User: The target is a GH16 domain-containing protein from Kwoniella. How does this 73-residue minibinder sit on it?

Target: MSPILRNIVALLPFSLTLNINEQPQFQEVEASRYRLSKHYYGNQFFDGFDWKTFNDPTHGRVNYVSETEARRKNLSYVSDHNTFVMRTDYHHRVEPGQRGRDSVRIESRDTFDNGIYILDVLHMPTGCGTWPAFWTSTTGHWPQGGEIDIIEGVNGKGTNQGTLHTTPGCTMPQNMDGTGQQLRTDCAVHGNDNQGCGVKDRRPDSFGPAFNKDQGGWYAMQRSNSGIKMWFWSRDSQVPPDVKTGPANVDPSKWGKPFANFPSTHCNMREHFGKHRIIFTLSLCGDWAGAVYNQQGCPETCEIHVNNSPAAFRDAYWKIRGLRVYTDTAREFDYEGDGSELEYEDEDDYSVEDEVVFYNEEYDQY

Starting binder: PMGFRAQFEPDESKSIPDQAKAVYGALGYYLRLADRYNASGDKDEYGMYLSDLPRMRSNIRRLEEEYEELLAR

Predicted starting complex, target first:
């Protein structure tokens, strides 16, 4: 007799199951905290970035060319598998009176704040004289609003360095919870001292030729009010699935220990970091690569090498599969409670500004 | 990037002769950089070329002093 009653009893559990299903659905929504908000790949780099032509602020033996010139000269293009390439010229001698070797500096047209930035890189620039950087920086009057350097190094030597540059009052504790080597604790720019608070990745394949050997990898940066974190995974390593595949949502709590971890305990992130643009550079010589050029075993002087050895720059290029920016679905209160969002996106506000008249008076401060 | 200011400090884990060699190399670079700016007279759209010379001279002086201190050790 019981078969029909067991079937009826089994139907009663369906109602309880429906209630249980409602609860897990709420948890899944909260677990999808970071949502994809921007994706640059292939021709979207041309759509989303400006090529800068101003003199290199880091004093490189470099000539930053326009988008039109970069495309015409094959210094920026889309390659096989929809990859974006940007590079230094490697065909022409540079005359002594010229500004420098043709290269590129690109800055995003969009501005960014807190979020997660994931770069899938097949190749980074390498070789004596090269100074590649992947970074974000304030739209304001630097160092007001801060700078975040994610990939940076010189002359194709050593390991990657992650660095913050700020106004005074931003410092890092000893023994930060990361795998890298802490270089300095003071992130502030102080007059002529602009080293910032750097962390060196200990892994040999984080930078330069060793990075390129196995087709690069991923760099991720998380910017939040609680701090700034940076990760690296080589192509052949155990890469988190959400980093590797670029889904609509990511969860950095599953990414393990970062190589650089800049907590907010001695640095108010909202005070020191504002509206940023994403920047890629490939400078040559300059304040860092030039100053350590011979110490790192590079030939001649940096300037003479750049001028007279075009073929040595064959490997001085970025090759990028994509750049993804994710934002927190539970957005910052400032953003939601402030009707002045337009002020963060007003391009003219950047150019007018404020007090540019008296730049020669600021030698000593900060 | 570190901006236009000299950001060189020797690696204190290296021998004193190696630190001195590194400082000498950086000093030579900044001296050549200053000569290029003096000879060109160029001014970029951000005014950084001419305004950078006093800062470059200050960095050169700092590197000279550090070199002399290392040689004295």
């Amino acid at each position: 007799m019981s078969p029909i009653l067991r079937n009826i009893v089994a139907l009663l559990p369906f109602s309880l199951t429906l209630n249980i299903n409602e609860q897990p659905q709420f948890q899944e929504v909260e677990a999808s905290r970071y949502r994809l908000s921007k994706h640059y790949y292939g021709n979207q780099f041309f759509d989303g970035f400006d090529w800068k032509t101003f003199n290199d602020p880091t004093h490189g033996r470099v000539n930053y060319v326009s988008e039109t010139e970069a495309r015409r000269k094959n210094l920026s293009y889309v390659s096989d598998h929809n990859t974006f390439v940007m590079r230094t010229d490697y065909h022409h001698r540079v005359e002594p009176g010229q500004r420098g070797r043709d290269s590129v500096r690109i800055e995003s047209r969009d501005t960014f704040d807190n979020g997660i930035y994931i770069l899938d890189v097949l190749h980074m620039p390498t070789g004596c004289g090269t100074w590649p950087a992947f970074w974000t920086s304030t739209t304001g009057h630097w160092p007001q609003g801060g700078e975040i350097d994610i990939i940076e190094g010189v002359n194709g030597k050593g390991t990657n360095q992650g660095t913050l540059h700020t106004t005074p009052g931003c410092t890092m504790p000893q023994n930060m919870d990361g795998t890298g080597q802490q270089l300095r604790t003071d992130c502030a720019v102080h007059g002529n001292d602009n080293q910032g608070c750097g962390v060196k990745d200990r892994r040999p394949d984080s930078f330069g030729p060793a990075f390129n050997k196995d087709q690069g990898g991923w760099y991720a940066m998380q910017r939040s009010n609680s701090g700034i974190k940076m990760w690296f995974w080589s192509r052949d390593s155990q890469v988190p699935p959400d980093v590797k595949t670029g889904p609509a949502n990511v969860d950095p709590s599953k990414w393990g220990k970062p190589f650089a971890n800049f907590p907010s305990t001695h640095c108010n992130m909202r005070e020191h970091f504002g509206k940023h643009r994403i920047i890629f550079t490939l400078s040559l010589c300059g304040d860092w690569a030039g100053a350590v050029y011979n110490q790192q075993g590079c030939p001649e002087t940096c300037e003479i090498h750049v001028n007279n050895s075009p073929a040595a720059f064959r490997d001085a290029y970025w090759k990028i599969r994509g750049l993804r920016v994710y934002t927190d679905t539970a957005r910052e209160f400032d953003y939601e409670g402030d009707g002045s969002e337009l002020e963060y996106e007003d391009e003219d506000d950047y150019s007018v500004e404020d007090e540019v008249v008296f730049y020669n008076e600021e030698y000593d401060q900060y | 990037p570190m901006g236009f200011r000299a950001q060189f400090e020797p690696d204190e884990s290296k021998s004193i002769p190696d630190q001195a060699k590194a400082v000498y190399g950086a000093l030579g670079y900044y001296l050549r950089l200053a000569d290029r700016y003096n000879a060109s007279g160029d001014k970029d759209e951000y005014g950084m070329y001419l305004s950078d010379l006093p800062r470059m001279r200050s960095n050169i002086r700092r590197l000279e002093e550090e070199y002399e201190e290392l040689l004295a050790r």

Advisor: The binder's N-terminal loop sets Pro1 against target Trp131, Ala133 and Trp135. From its first helix, Tyr29 and Tyr30 hydrogen-bond to the target backbone, and Arg32 forms a salt bridge with target Glu303. From its second, Asp52 hydrogen-bonds to target His59. All structures and binding effects here are computed, not measured.

User: What happens with methionine in place of binder Pro1, serine in place of Tyr30, alanine in place of Ser51 and phenylalanine in place of Arg55?

Advisor: They are predicted to be tolerated, without gain, so the start remains the working design. Binder Met1 keeps both target tryptophans and Phe55 reaches target Gly191, perhaps offsetting the lost hydrogen bond to target Asp287.

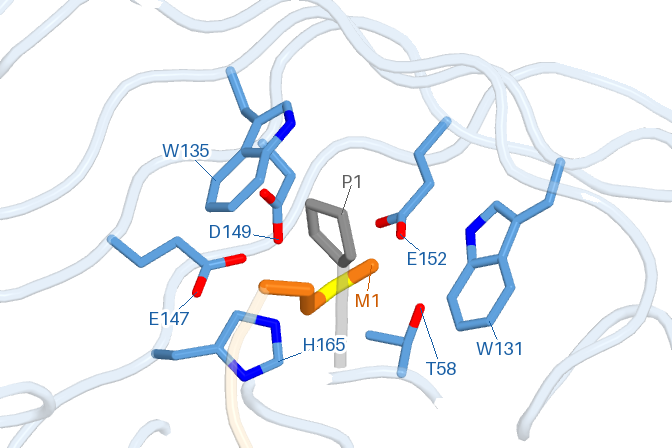
Methionine (orange) in place of Pro1 (gray), with target Trp131 and Trp135 (blue). These views use one predicted model apiece and draw its polar contacts as dashes; the text follows the consensus of the predictions, so the two can differ.

User: And tyrosine in place of Phe4, lysine in place of Arg5, proline in place of Glu45 and asparagine in place of Pro54?

Advisor: This round is expected to hurt. Binder Tyr4 hydrogen-bonds to target Gln161, but the pose shifts and bonds to target Asn194 and Asp287 disappear, possibly outweighing that gain.

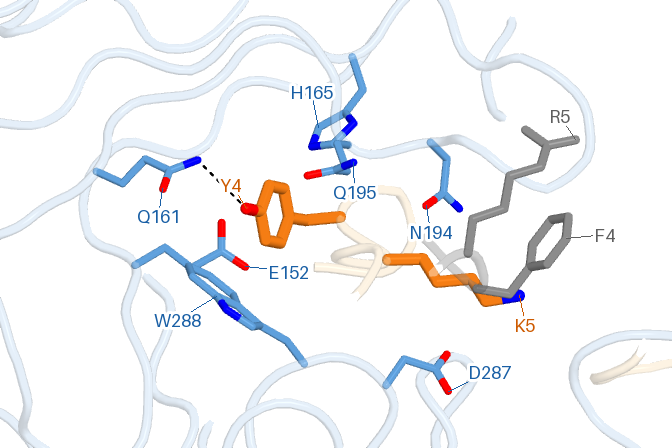
Tyrosine and lysine in place of Phe4 and Arg5, with target Gln161 and Asp287.

User: Leucine in place of Gly3, threonine in place of Gln7, tyrosine in place of Glu45 and glutamine in place of Met56?

Advisor: The combination is computed to be strongly unfavorable. Binder Leu3 reaches target Trp131, but the binder moves, Thr7 lacks glutamine's contacts, and the bond to target Asp287 breaks.

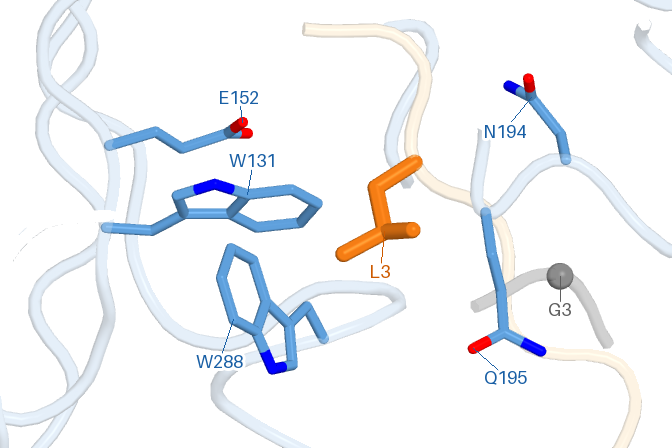
Leucine in place of Gly3, with target Trp131.

User: What about arginine in place of Gln7, phenylalanine in place of Ala22, methionine in place of Glu45 and glutamine in place of Ser51?

Advisor: These are predicted to be very damaging. No reliable pose emerges, so contacts cannot explain why.

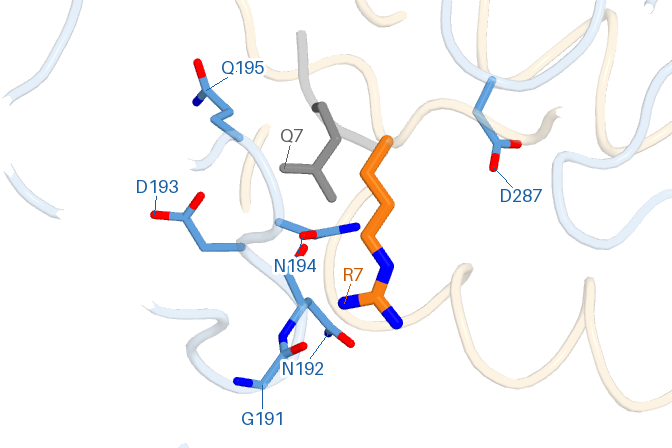
Arginine in place of Gln7, overlaid on the earlier pose, with target Asp193 and Gln195.

User: Glutamate in place of Met2, tyrosine in place of Phe4, valine in place of Ala26 and glycine in place of Asp52?

Advisor: They are predicted to impair binding severely. Binder Glu2 pairs with target Arg105 in a shifted pose, but Gly52 loses aspartate's hydrogen bond to target His59. Glycine may also loosen the helix.

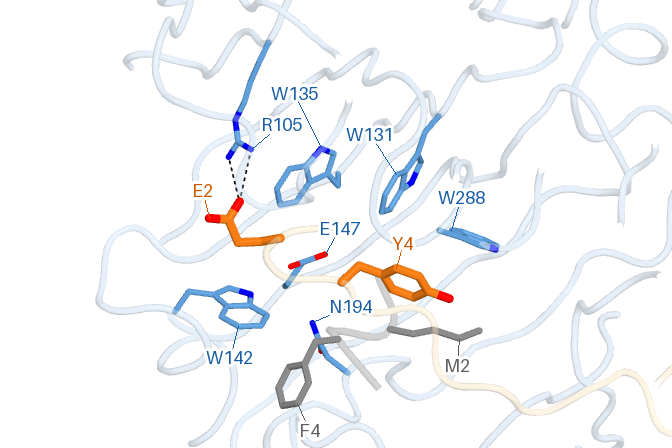
Glutamate and tyrosine in place of Met2 and Phe4, with target Arg105 and Trp131.

User: Tyrosine in place of Gly3 and phenylalanine in place of Tyr30?

Advisor: The pair is computed to be unfavorable. The binder shifts, laying Tyr3 against target Asn194 and Asp287. Binder Phe30, lacking a hydroxyl, loses the bond to the target backbone, and binder Met2 loses its bond too.

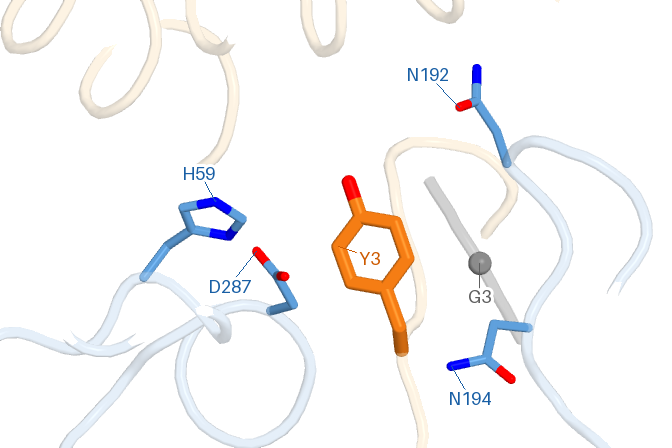
Tyrosine in place of Gly3, with target Asn194 and Asp287.

User: Methionine in place of Arg5, phenylalanine in place of Arg32, glutamine in place of Glu45 and glutamate in place of Arg55?

Advisor: This is expected to hurt badly, and the binder cannot be placed with confidence. Removing three arginines, including the partner of target Glu303, may suit this acidic site poorly.

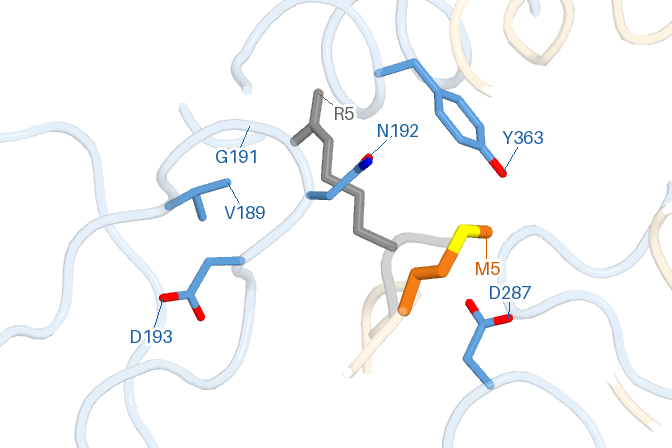
Methionine in place of Arg5, with target Asn192 and Asp287.

User: Tyrosine in place of Gly3 and phenylalanine in place of Tyr30 again, with aspartate in place of Met48 and tyrosine in place of Arg55?

Advisor: Together they are predicted to improve binding, and all four enter the working design. In a shifted pose, binder Tyr3 nestles among target Trp131, His165 and Trp288 and hydrogen-bonds to target Glu152, a setting suited to a ring with a polar tip. Binder Asp48 loses methionine's contact with target Pro57, and Tyr55 only grazes target Asn192. Since the first two changes were unfavorable alone, one or both additions probably allow this seating.

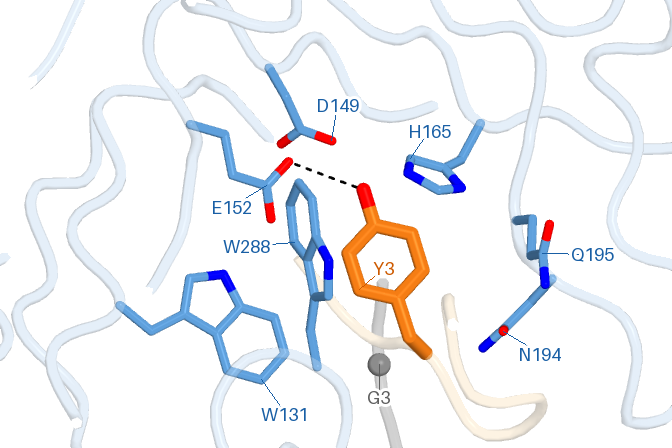
Tyrosine in place of Gly3, with target Trp131, Glu152 and His165.

User: Aspartate in place of Glu9 and leucine in place of Tyr49?

Advisor: That is predicted to be highly damaging, leaving no dependable pose. Binder Glu9 bonded through backbone to target Gln295, and binder Tyr49 to target Asn55. Leucine's lack of a polar group may matter.

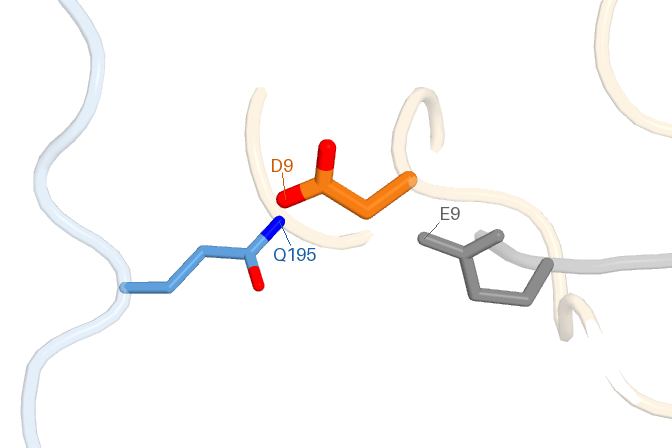
Aspartate in place of Glu9, overlaid on the earlier pose, with target Gln195.

User: Methionine in place of Ser40 and valine in place of Ile60?

Advisor: This round is expected to help, and both changes carry forward. Neither helical position steadily touches the target before or after, so contacts leave the gain unexplained.

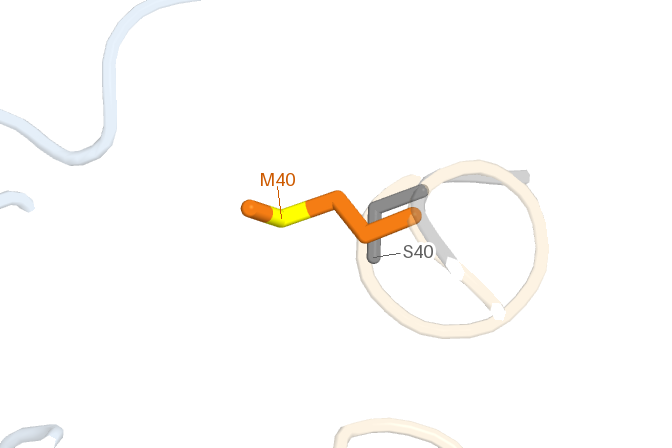
Methionine in place of Ser40, with no target residue close enough to draw.

User: Glutamate in place of Asp18 and isoleucine in place of Met56?

Advisor: These are computed to be neutral and are not kept. Binder position 18 stays off the interface, while Ile56 rests on target His59 as methionine did.

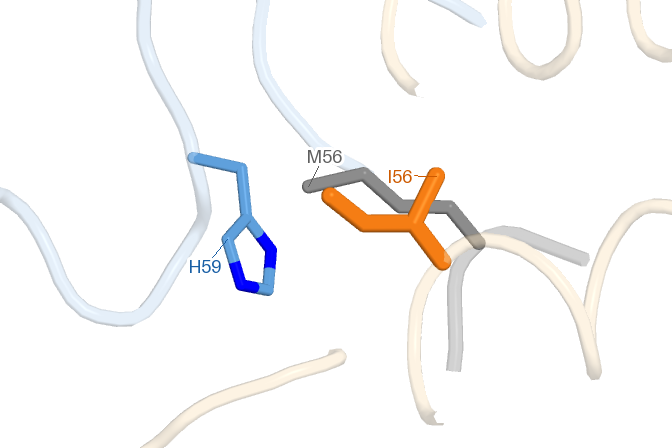
Isoleucine in place of Met56, with target His59.

User: How about glutamine in place of both Arg36 and Tyr49?

Advisor: It is predicted to impair binding. Binder Gln36 removes a like charge beside target Arg61, but Gln49 loses tyrosine's packing and hydrogen bond with target Asn55, which may cost more.

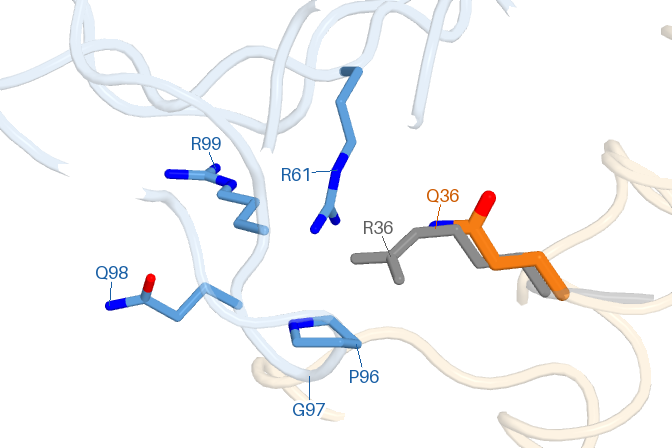
Glutamine in place of Arg36, with target Arg61.

User: Alanine in place of Val23, isoleucine in place of Met56, isoleucine in place of Glu66 and arginine in place of Glu68?

Advisor: The set is predicted to be advantageous and joins the working design. Of these, only Ile56 touches the target, still at His59. Elsewhere, binder Arg5 and Gln7 gain backbone bonds to target Asn194 and Asp287 while other loop bonds go. The effect may be indirect, and no single change earns the credit.

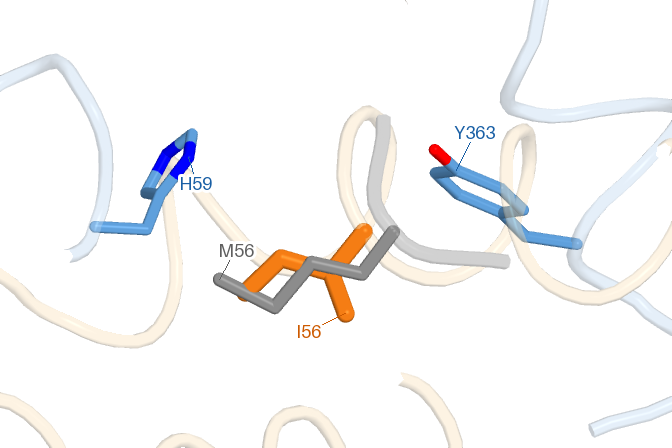
Isoleucine in place of Met56, with target His59 and Tyr363.

User: Aspartate in place of Gly25, glycine in place of Arg36, phenylalanine in place of Leu53 and glutamine in place of Ile56?

Advisor: These are computed to be very unfavorable. Binder Gln56 trades packing on target His59 for a hydrogen bond, while binder Tyr37 and Tyr49 lose their packing on target His59 and Asn55. That target loop may need nonpolar cover.

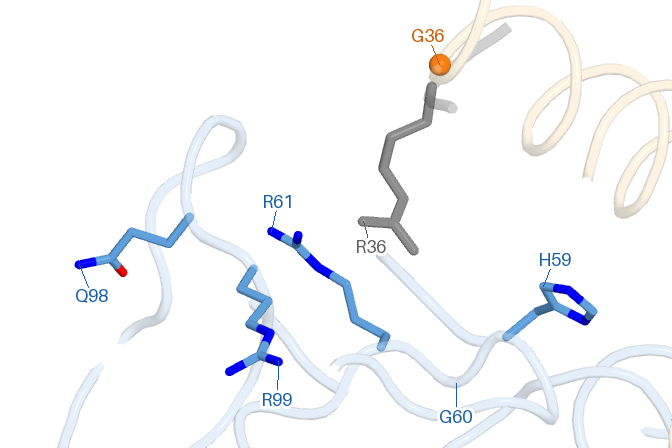
Glycine in place of Arg36, with target His59 and Arg61.

User: Glutamine in place of Pro10 and phenylalanine in place of Tyr55?

Advisor: They are expected to hurt. Binder Phe55 settles against target His59, Asn192 and Asp287, but the pose shifts and binder Pro1 leaves the target tryptophans, plausibly the greater loss.

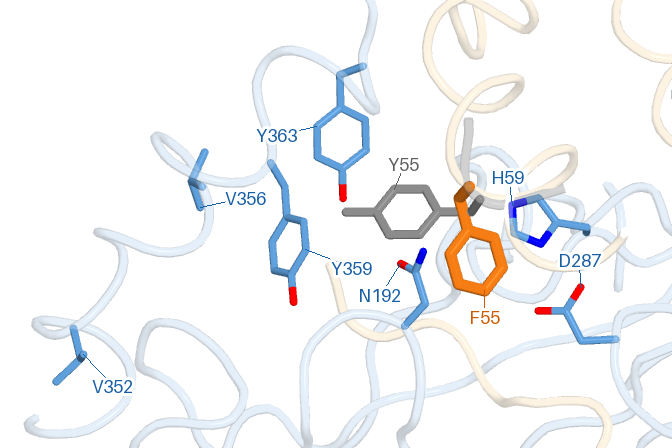
Phenylalanine in place of Tyr55, with target His59, Asn192 and Asp287.

User: Which design comes out best, and what does this target want?

Advisor: The best is the working design, predicted to bind far better than the start, with a confidently modelled interface.

Final binder: PMYFRAQFEPDESKSIPDQAKAAYGALGYFLRLADRYNAMGDKDEYGDYLSDLPYIRSNVRRLEEIYRELLAR

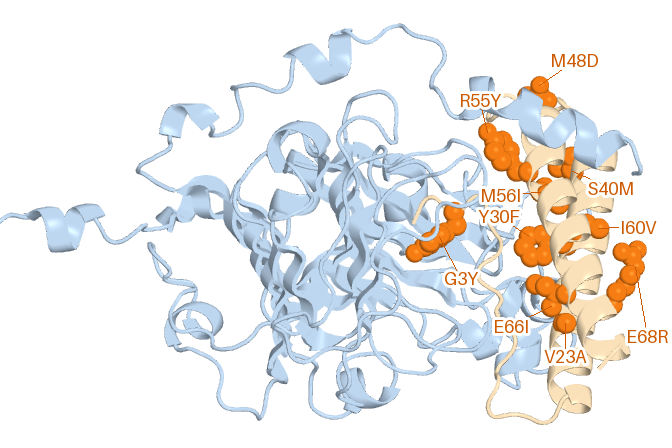
The final complex, with the target pale blue, the binder pale orange and changed side chains as orange spheres.

The predictions favor an N-terminal loop seated among the target's tryptophans: proline first, methionine second, and a tyrosine third that reaches target Glu152, supported by backbone bonds to target Asn194. Along the helices, they favor aromatic rings at binder positions 29 and 30, arginine at 32 opposite target Glu303, and tyrosine at 49 against target Asn55. Around target His59, they favor binder Tyr37, Asp52 and a nonpolar residue at 56.

They disfavor dislodging binder Pro1, replacing Arg32, Tyr49 or Asp52, and putting glutamine at 56, though each warning rests on combined changes. New contacts often fail to pay when established ones are lost, so judge a side chain together with the pose it accompanies.